Researcher: The target is a bacterial PilZ domain-containing protein.

Target sequence: MGFEIQVDEEDKLRQAYRTRVPGLDIRINTKKGPLDFPVSDISASGFAFEDNPRGYSSGLEFTFDLLLSKKLFLGDLKAKVMRVLDRGIIGCNFMEMDRRQEIKLDKLVLEVQKRLIELRKAKRAAE

Starting minibinder sequence: MRLSEEDREIVEEYRLMFEELFEKGEVSEDILLLAIAQLQELMENYGKDRRAREIIRKYDKYRKDPRKRREILRDVILYLRSLQ

Modelled complex:
Amino acid sequence: MGFEIQVDEEDKLRQAYRTRVPGLDIRINTKKGPLDFPVSDISASGFAFEDNPRGYSSGLEFTFDLLLSKKLFLGDLKAKVMRVLDRGIIGCNFMEMDRRQEIKLDKLVLEVQKRLIELRKAKRAAE
Amino acid sequence: MRLSEEDREIVEEYRLMFEELFEKGEVSEDILLLAIAQLQELMENYGKDRRAREIIRKYDKYRKDPRKRREILRDVILYLRSLQ
């Protein structure tokens, strides 16, 4: 019996449109206090950030807050580590969001992605 | 200011998006916060800038006033243009 990660066509397309959102951070609350990390990229299904890879393993679950401009944007989110790259890139999926969390995240991430894709498409057409 | 090539491209993309939203009058609270977050990150990565700080203070003072949202977004757009 083996472990297999399956990504359907829609998930591949959503991951292909990962977006950089300036000023977006995650906050992980630890026993020693909060640790803030800039989000390297984000999509509707997940995000990435950078930290020491030795502190993370595939399957690790954690709770975090999502901050925008140092202000709480969404609290009490859950993530699961899906990949840990040697350079310290930690790839995560969002877990078990309720409907309110999904709507607010989608409003930020998907609307930005949609508009940036439309802008890039219009730029190519004008050439 | 000496932006990296990646940051310069990101600034351009977001500026164009903000310009489109400004033209259409679609300046929500979330869009304005997104614009302010970009200024905050630029200051963290490239050092304090008096003009960007003034825009952020204006946002903090007037963020609940819908009539000021468009004005503040315009201030951000002009600032981002100055970086191009």

Modeller: All structures and binding effects here are predictions from computer-generated interfaces, not measurements.

Researcher: How does a mutant with M17->Q and L33->F compare with the starting binder?

Modeller: It probably performs far worse. In the parent sequence, binder M17 rests against target V112 and R115, and binder L33 against target L68. The mutant has no reliable docked arrangement. Added polarity on the first helix or added bulk on the second could be responsible, but this pair cannot separate them.

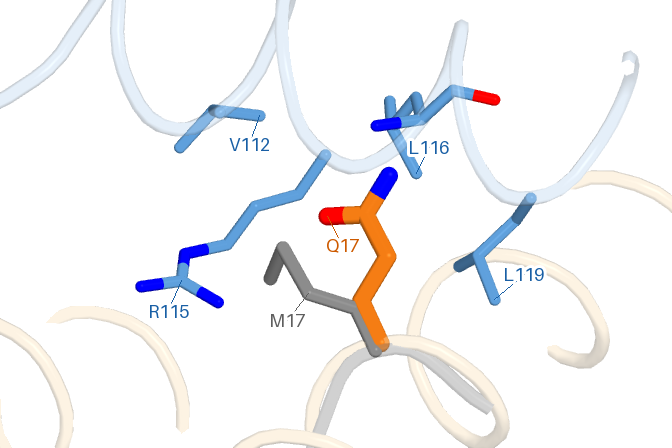
M17->Q overlaid on the parent pose near target V112, R115, L116 and L119, with the old side chain gray, the new one orange and target residues blue. Dashes in these pictures mark polar contacts in a single prediction; the description keeps to bonds found in a majority of the models.

Researcher: If we introduce I10->W, should we expect improvement?

Modeller: No, expect a decline. Tryptophan lies against target R20 and P22, as isoleucine does. However, binder E26 loses its salt bridge to target R115, and binder E41 its hydrogen bond to the backbone of target G23. Despite a new bridge from binder D30 to target K104, the larger ring may unsettle this parent's fit.

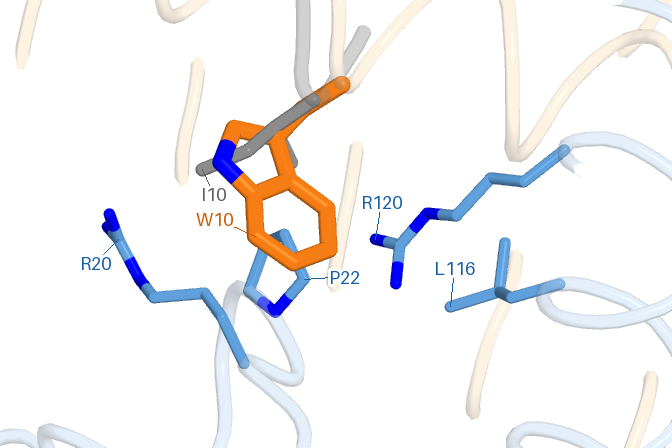
I10->W with target R20, P22, L116 and R120.

Researcher: True or false: with Q40->R and R63->Y, the mutant binds less well than the parent sequence.

Modeller: True, as predicted. Binder Q40 only grazes target S69 and K70, whereas arginine hydrogen-bonds to S69. Binder position 63, in a loop, makes no lasting contact either way. The salt bridge from binder D60 to target K71 disappears, which may outweigh the gain, though neither edit can be singled out.

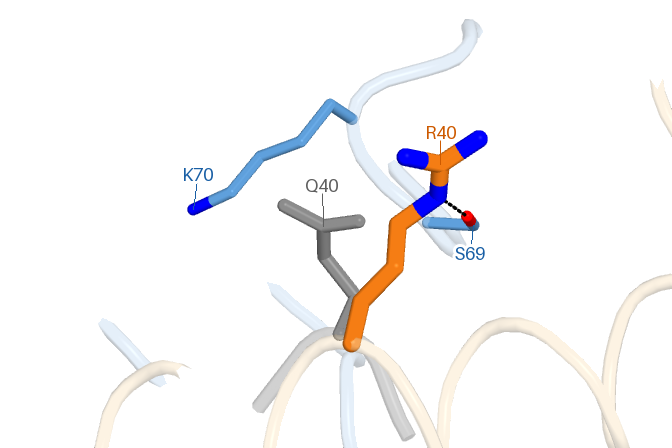
Q40->R with target S69 and K70.

Researcher: My colleague thinks Q38->M weakens binding. What is your opinion?

Modeller: The prediction agrees with your colleague. Methionine keeps glutamine's contact with target P22, but binder I10 loses its own contact with that proline. A more hydrophobic side chain apparently adds nothing useful at this spot on the second helix.

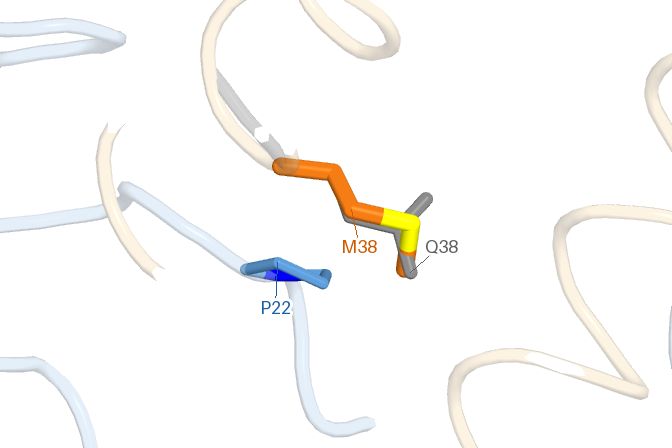
Q38->M with target P22.

Researcher: Evaluate E13->D against the parent sequence.

Modeller: It probably matches it. Binder E13, on the first helix, touches target L116 and forms a salt bridge with target R120. The shorter aspartate gives up the leucine contact but pairs with both R120 and K123 on the target. The trade looks even, and E13 stays.

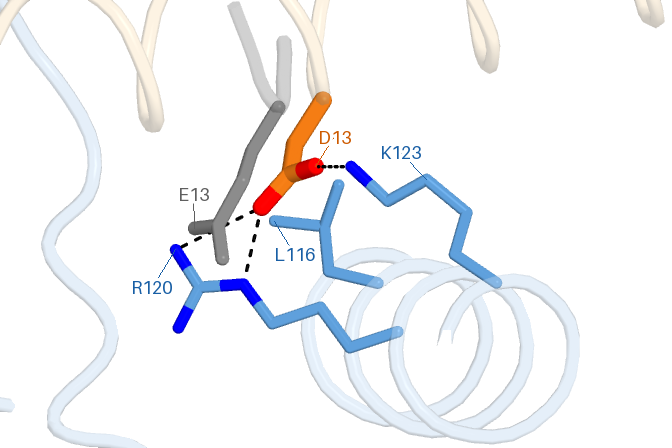
E13->D with target L116, R120 and K123.

Researcher: Should we expect Q38->L to improve the binder?

Modeller: No, a decline is expected. Leucine still meets target P22, and binder L34 joins it there. But binder I10 comes away from that proline, and binder A37 from target G23. The branched side chain may rearrange the packing around this target loop unfavorably.

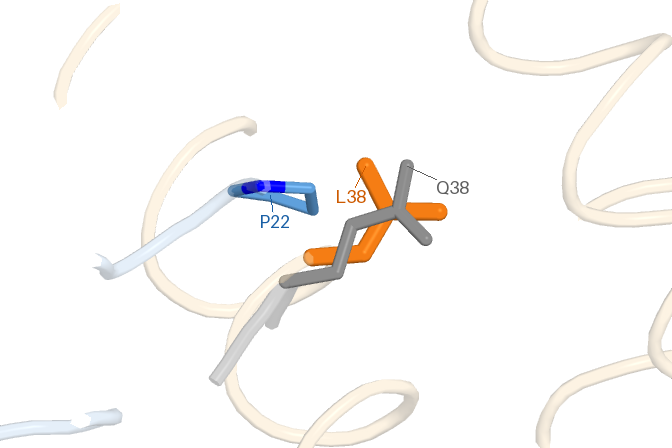
Q38->L with target P22.

Researcher: True or false: L33->E leaves the binder weaker than the parent sequence.

Modeller: True, modelled binding is weaker. Both side chains touch target L68, so the likely difference is chemical. Leucine offers that residue a hydrophobic partner, while glutamate brings a charge that is costly to shield from water.

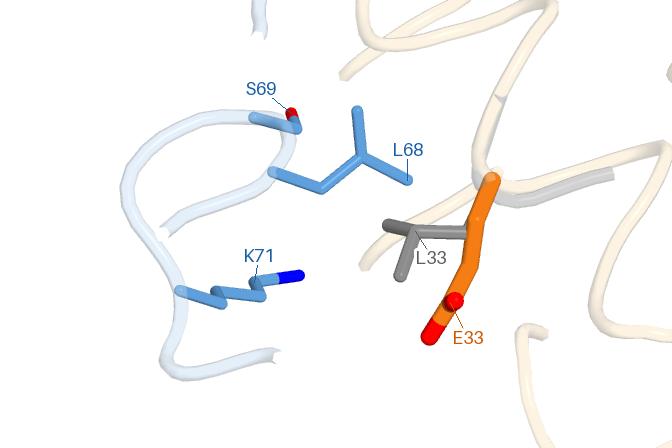
L33->E with target L68, S69 and K71.

Researcher: Is my colleague right that L16->M with A37->G binds more poorly?

Modeller: No, predicted binding is comparable. Methionine takes over leucine's contact with target L119. Binder A37 nestles against target G23, L68 and S69; glycine exchanges that packing for a backbone hydrogen bond to S69, which binder I36 now also touches. With no net gain, neither edit is kept.

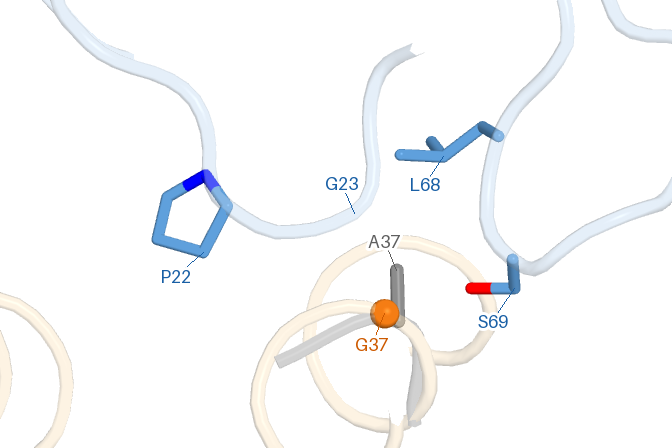
A37->G with target P22, G23, L68 and S69.

Researcher: How does E12->R compare with the parent sequence?

Modeller: It probably falls far short. Binder E12 only brushes target K123, and the arginine mutant cannot be placed with confidence. Reversing a charge near a basic stretch of the target might cause repulsion, but so slight a contact does not explain so large a drop.

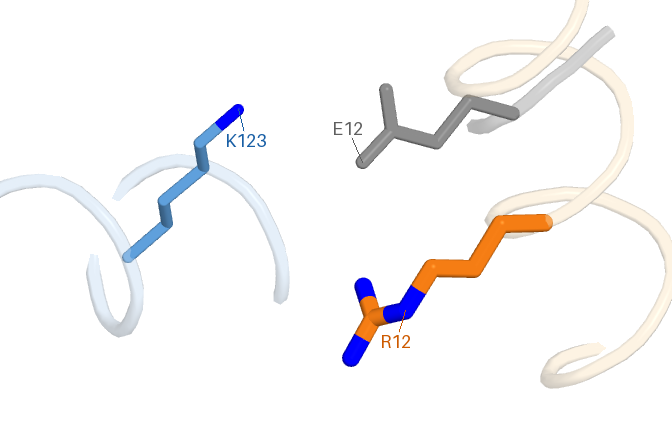
E12->R with target K123.

Researcher: If we introduce I36->Q, should binding improve?

Modeller: No, expect no meaningful change. Isoleucine hardly reaches target S69, whereas glutamine hydrogen-bonds to it. Meanwhile, binder A37 loses contact with target G23, perhaps cancelling the benefit. The parent sequence stays unchanged.

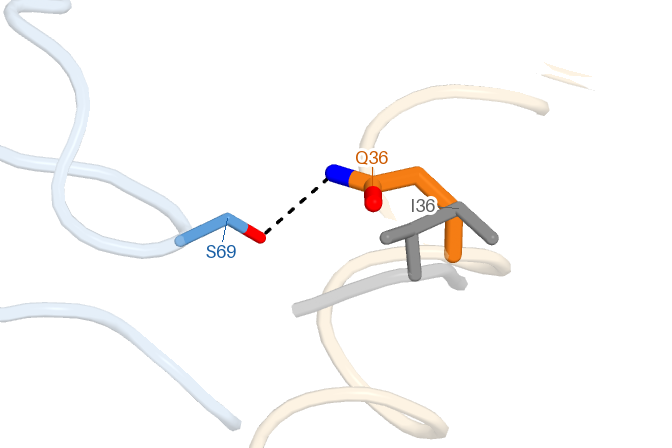
I36->Q with target S69.

Researcher: True or false: with I10->E and Q38->F, binding falls below that of the parent sequence.

Modeller: False; it is predicted to bind about as well. Binder position 10 swaps packing against target R20 and P22 for a salt bridge with R20, while phenylalanine keeps the contact between position 38 and P22. Binder D30 gains target F73 and K104, but binder Y14 loses target V112 and its hydrogen bond to the R20 backbone. Gains and losses seem to balance, and neither edit is adopted.

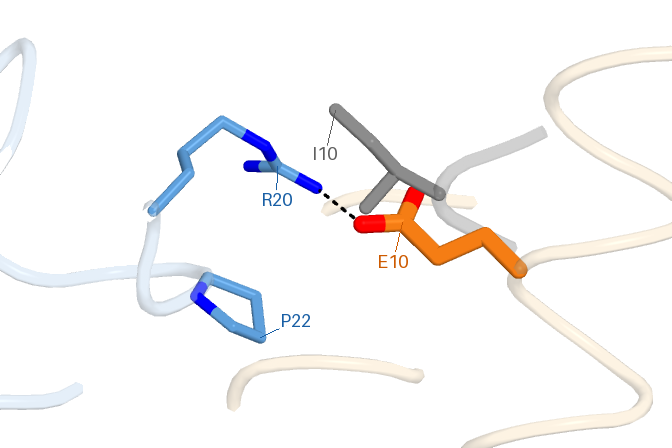
I10->E with target R20 and P22.

Researcher: My colleague expects poorer binding from L21->W. Do you agree?

Modeller: Yes, that is the prediction. Binder L21 leans on target R115, whereas tryptophan only skims target E111 and V112. Binder E20 picks up a contact with R115, but binder E26 loses its salt bridge there, and binder I10 leaves target P22. The ring seems to fit poorly beside this target helix.

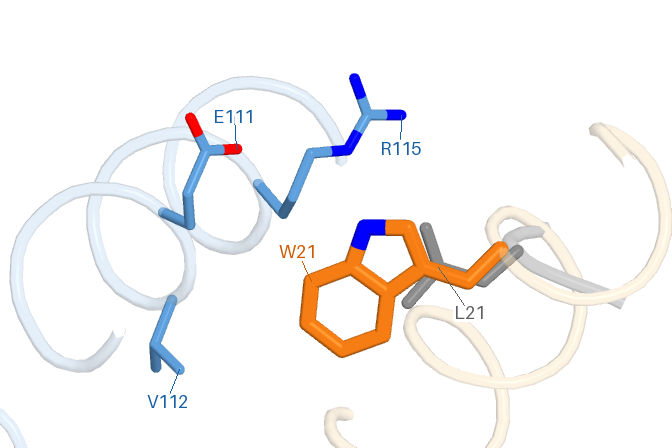
L21->W with target E111, V112 and R115.

Researcher: Evaluate Q38->F on its own.

Modeller: It probably underperforms the parent sequence. Glutamine sits against target P22, but no dependable pose emerges with phenylalanine. This suggests that I10->E compensates for it in the earlier pair. All three hydrophobic replacements fare worse as single edits, so glutamine's polar amide may matter beside this loop.

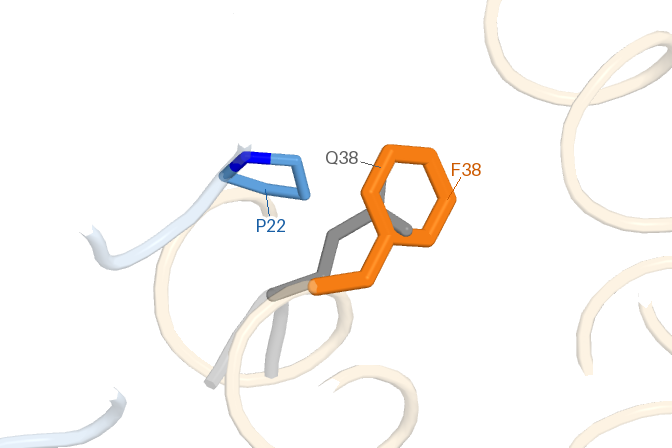
Q38->F with target P22.

Researcher: If we introduce I36->L and A37->G, should we expect improvement?

Modeller: Yes, improvement is expected. Binder position 36 goes from grazing target S69 to making a backbone hydrogen bond with it and resting against target K71. Glycine retains only faint contacts where alanine packs. Binder L33 also reaches K71, and binder D30 gains target F73 and K104, although binder I10 loses target P22.

Removing the methyl group may let the second helix settle differently. Since A37->G brings no gain alongside L16->M, however, it cannot take the credit alone. Both edits enter the parent sequence.

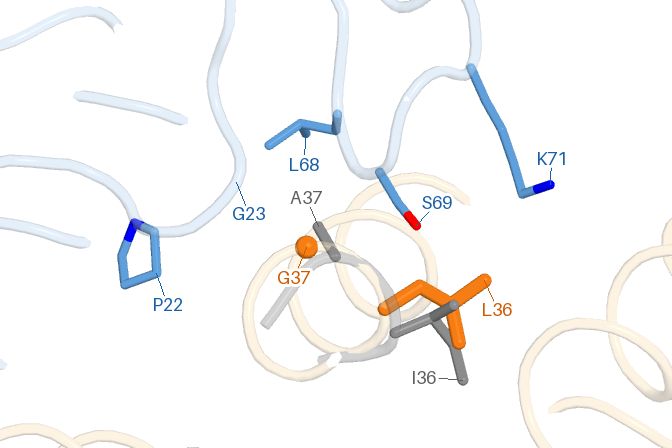
A37->G and I36->L with target P22, G23, L68, S69 and K71.

Researcher: True or false: adding I10->W and Y14->F weakens binding relative to this new parent sequence.

Modeller: False; predicted binding improves, and both edits are kept. Binder I10 has no stable contact in this parent, while tryptophan spans target P22 and L119. Binder position 14, now without its hydroxyl, keeps target P22 and V112 and trades L116 for R115. Binder E13 moves its salt bridge from target R120 to R115, and binder L21 and K24 both lose their proximity to R115, the latter possibly easing repulsion.

Tryptophan alone sets the starting binder back, so its value probably depends on F14, the altered second helix, or both.

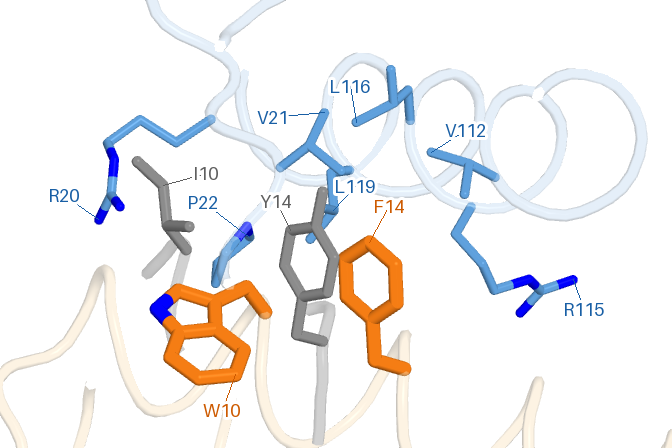
Y14->F and I10->W with target R20, V21, P22, V112, R115, L116 and L119.

Researcher: Does G37->Q bind more poorly, as my colleague thinks?

Modeller: Yes, it is predicted to be far worse. Binder G37 lies just within reach of target G23 and S69, and the mutant has no convincing bound pose. There is probably too little room between those target loops for a long side chain.

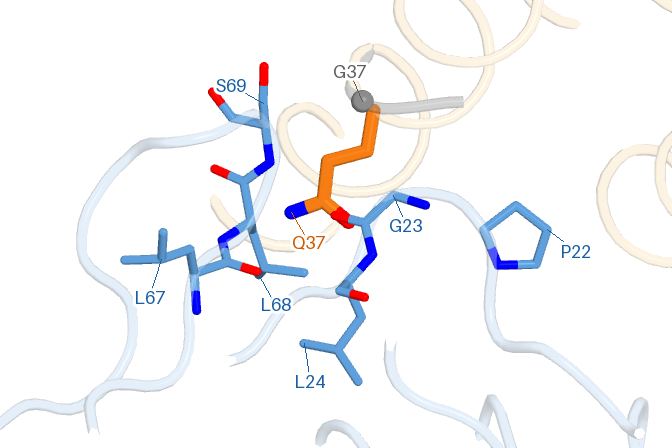
G37->Q overlaid on the parent pose near target P22, G23, L24, L67, L68 and S69.

Researcher: How does M17->Q alone compare with the parent sequence?

Modeller: It probably does far worse. Binder M17 here lies against target E111 and R115, while the glutamine mutant cannot be docked reliably. The side chains are similar in length, which points to a need for methionine's nonpolar character. This edit may also account for the first mutant's decline, though that does not clear L33->F.

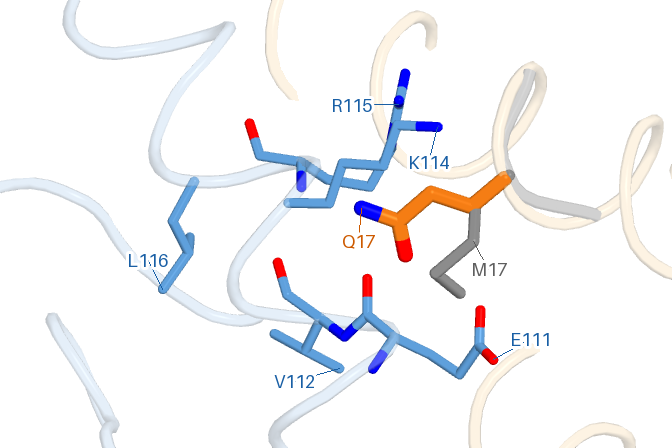
M17->Q overlaid on the parent pose near target E111, V112, K114, R115 and L116.

Researcher: Should we expect a gain from Q40->R alone?

Modeller: Yes, a gain is expected, and the edit joins the parent sequence. Binder Q40 already hydrogen-bonds to target S69 in this background. Arginine keeps that bond and adds packing against target S69 and K70, plausibly through its longer chain. Binder E6 also pairs with target R20, while binder E13 and F14 shift from target R115 to R120 and L116, respectively. The earlier decline with this edit could reflect either R63->Y or the different parent.

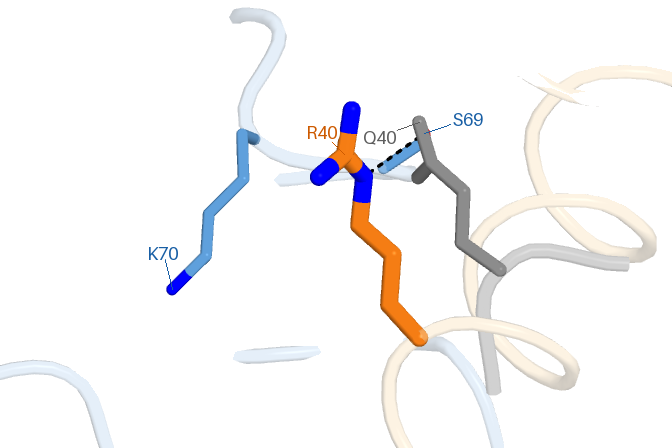
Q40->R with target S69 and K70.

Researcher: True or false: with M17->L and R40->H, the mutant binds less well than the parent sequence.

Modeller: True, according to the prediction, so neither edit is kept. Leucine preserves methionine's contacts with target V112 and R115 and adds L116. Histidine preserves arginine's hydrogen bond to target S69 and its packing against S69 and K70. These contacts do not explain the decline or show which edit causes it.

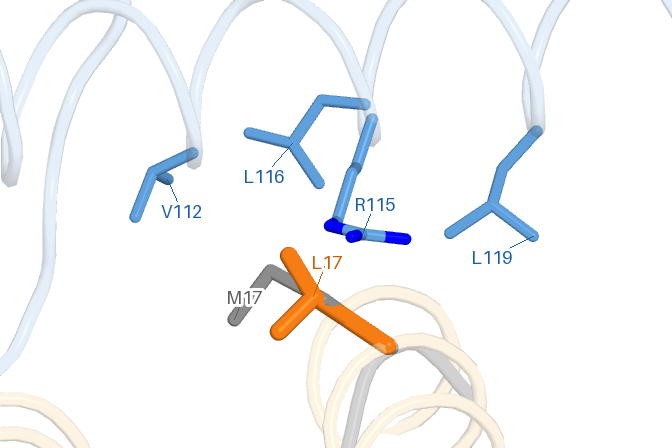
M17->L with target V112, R115, L116 and L119.

Researcher: Which design comes out best overall?

Modeller: The one carrying I10->W, Y14->F, I36->L, A37->G and Q40->R. It is predicted to bind far better than the start, with a confidently modelled interface.

Final sequence: MRLSEEDREWVEEFRLMFEELFEKGEVSEDILLLALGQLRELMENYGKDRRAREIIRKYDKYRKDPRKRREILRDVILYLRSLQ

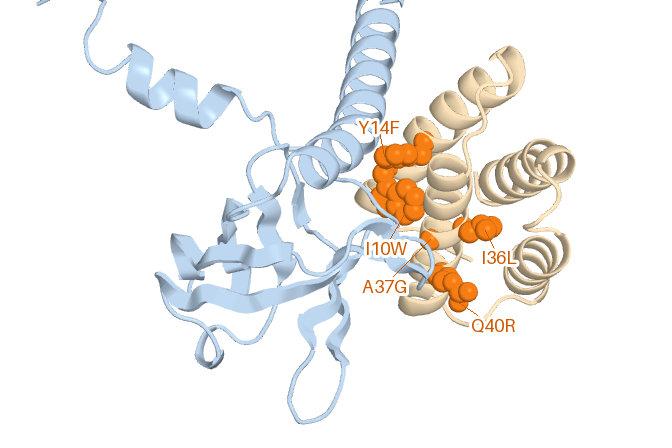
The final complex, with the target pale blue, the binder pale orange and side chains that differ from the start as orange spheres.

Researcher: What does this target want from a binder?

Modeller: The predictions favor a hydrophobic face on the binder's first helix: W10 and F14 over target P22, and F14, L16, M17 and L21 along the target helix bearing V112, R115, L116 and L119. Acidic binder residues surround it, with E6 and D7 pairing with target R20, E13 with target R120, and E20 and E26 with target R115.

On the second helix, they favor leucines at 33 and 34 against target L68, leucine at 36 together with glycine at 37, and arginine at 40 against target S69 and K70. Polar binder residues Q38 and E41 hydrogen-bond to the target backbone at P22 and G23 in the final model. From the third helix, binder Y59 and D60 hold target K71.

They disfavor glutamine at binder position 17 or 37, arginine at 12, tryptophan at 21, glutamate at 33 and lone hydrophobic replacements at 38. Context matters too: W10 and R40 each appear in both a losing and a winning mutant, so they are favored only with suitable residues around them.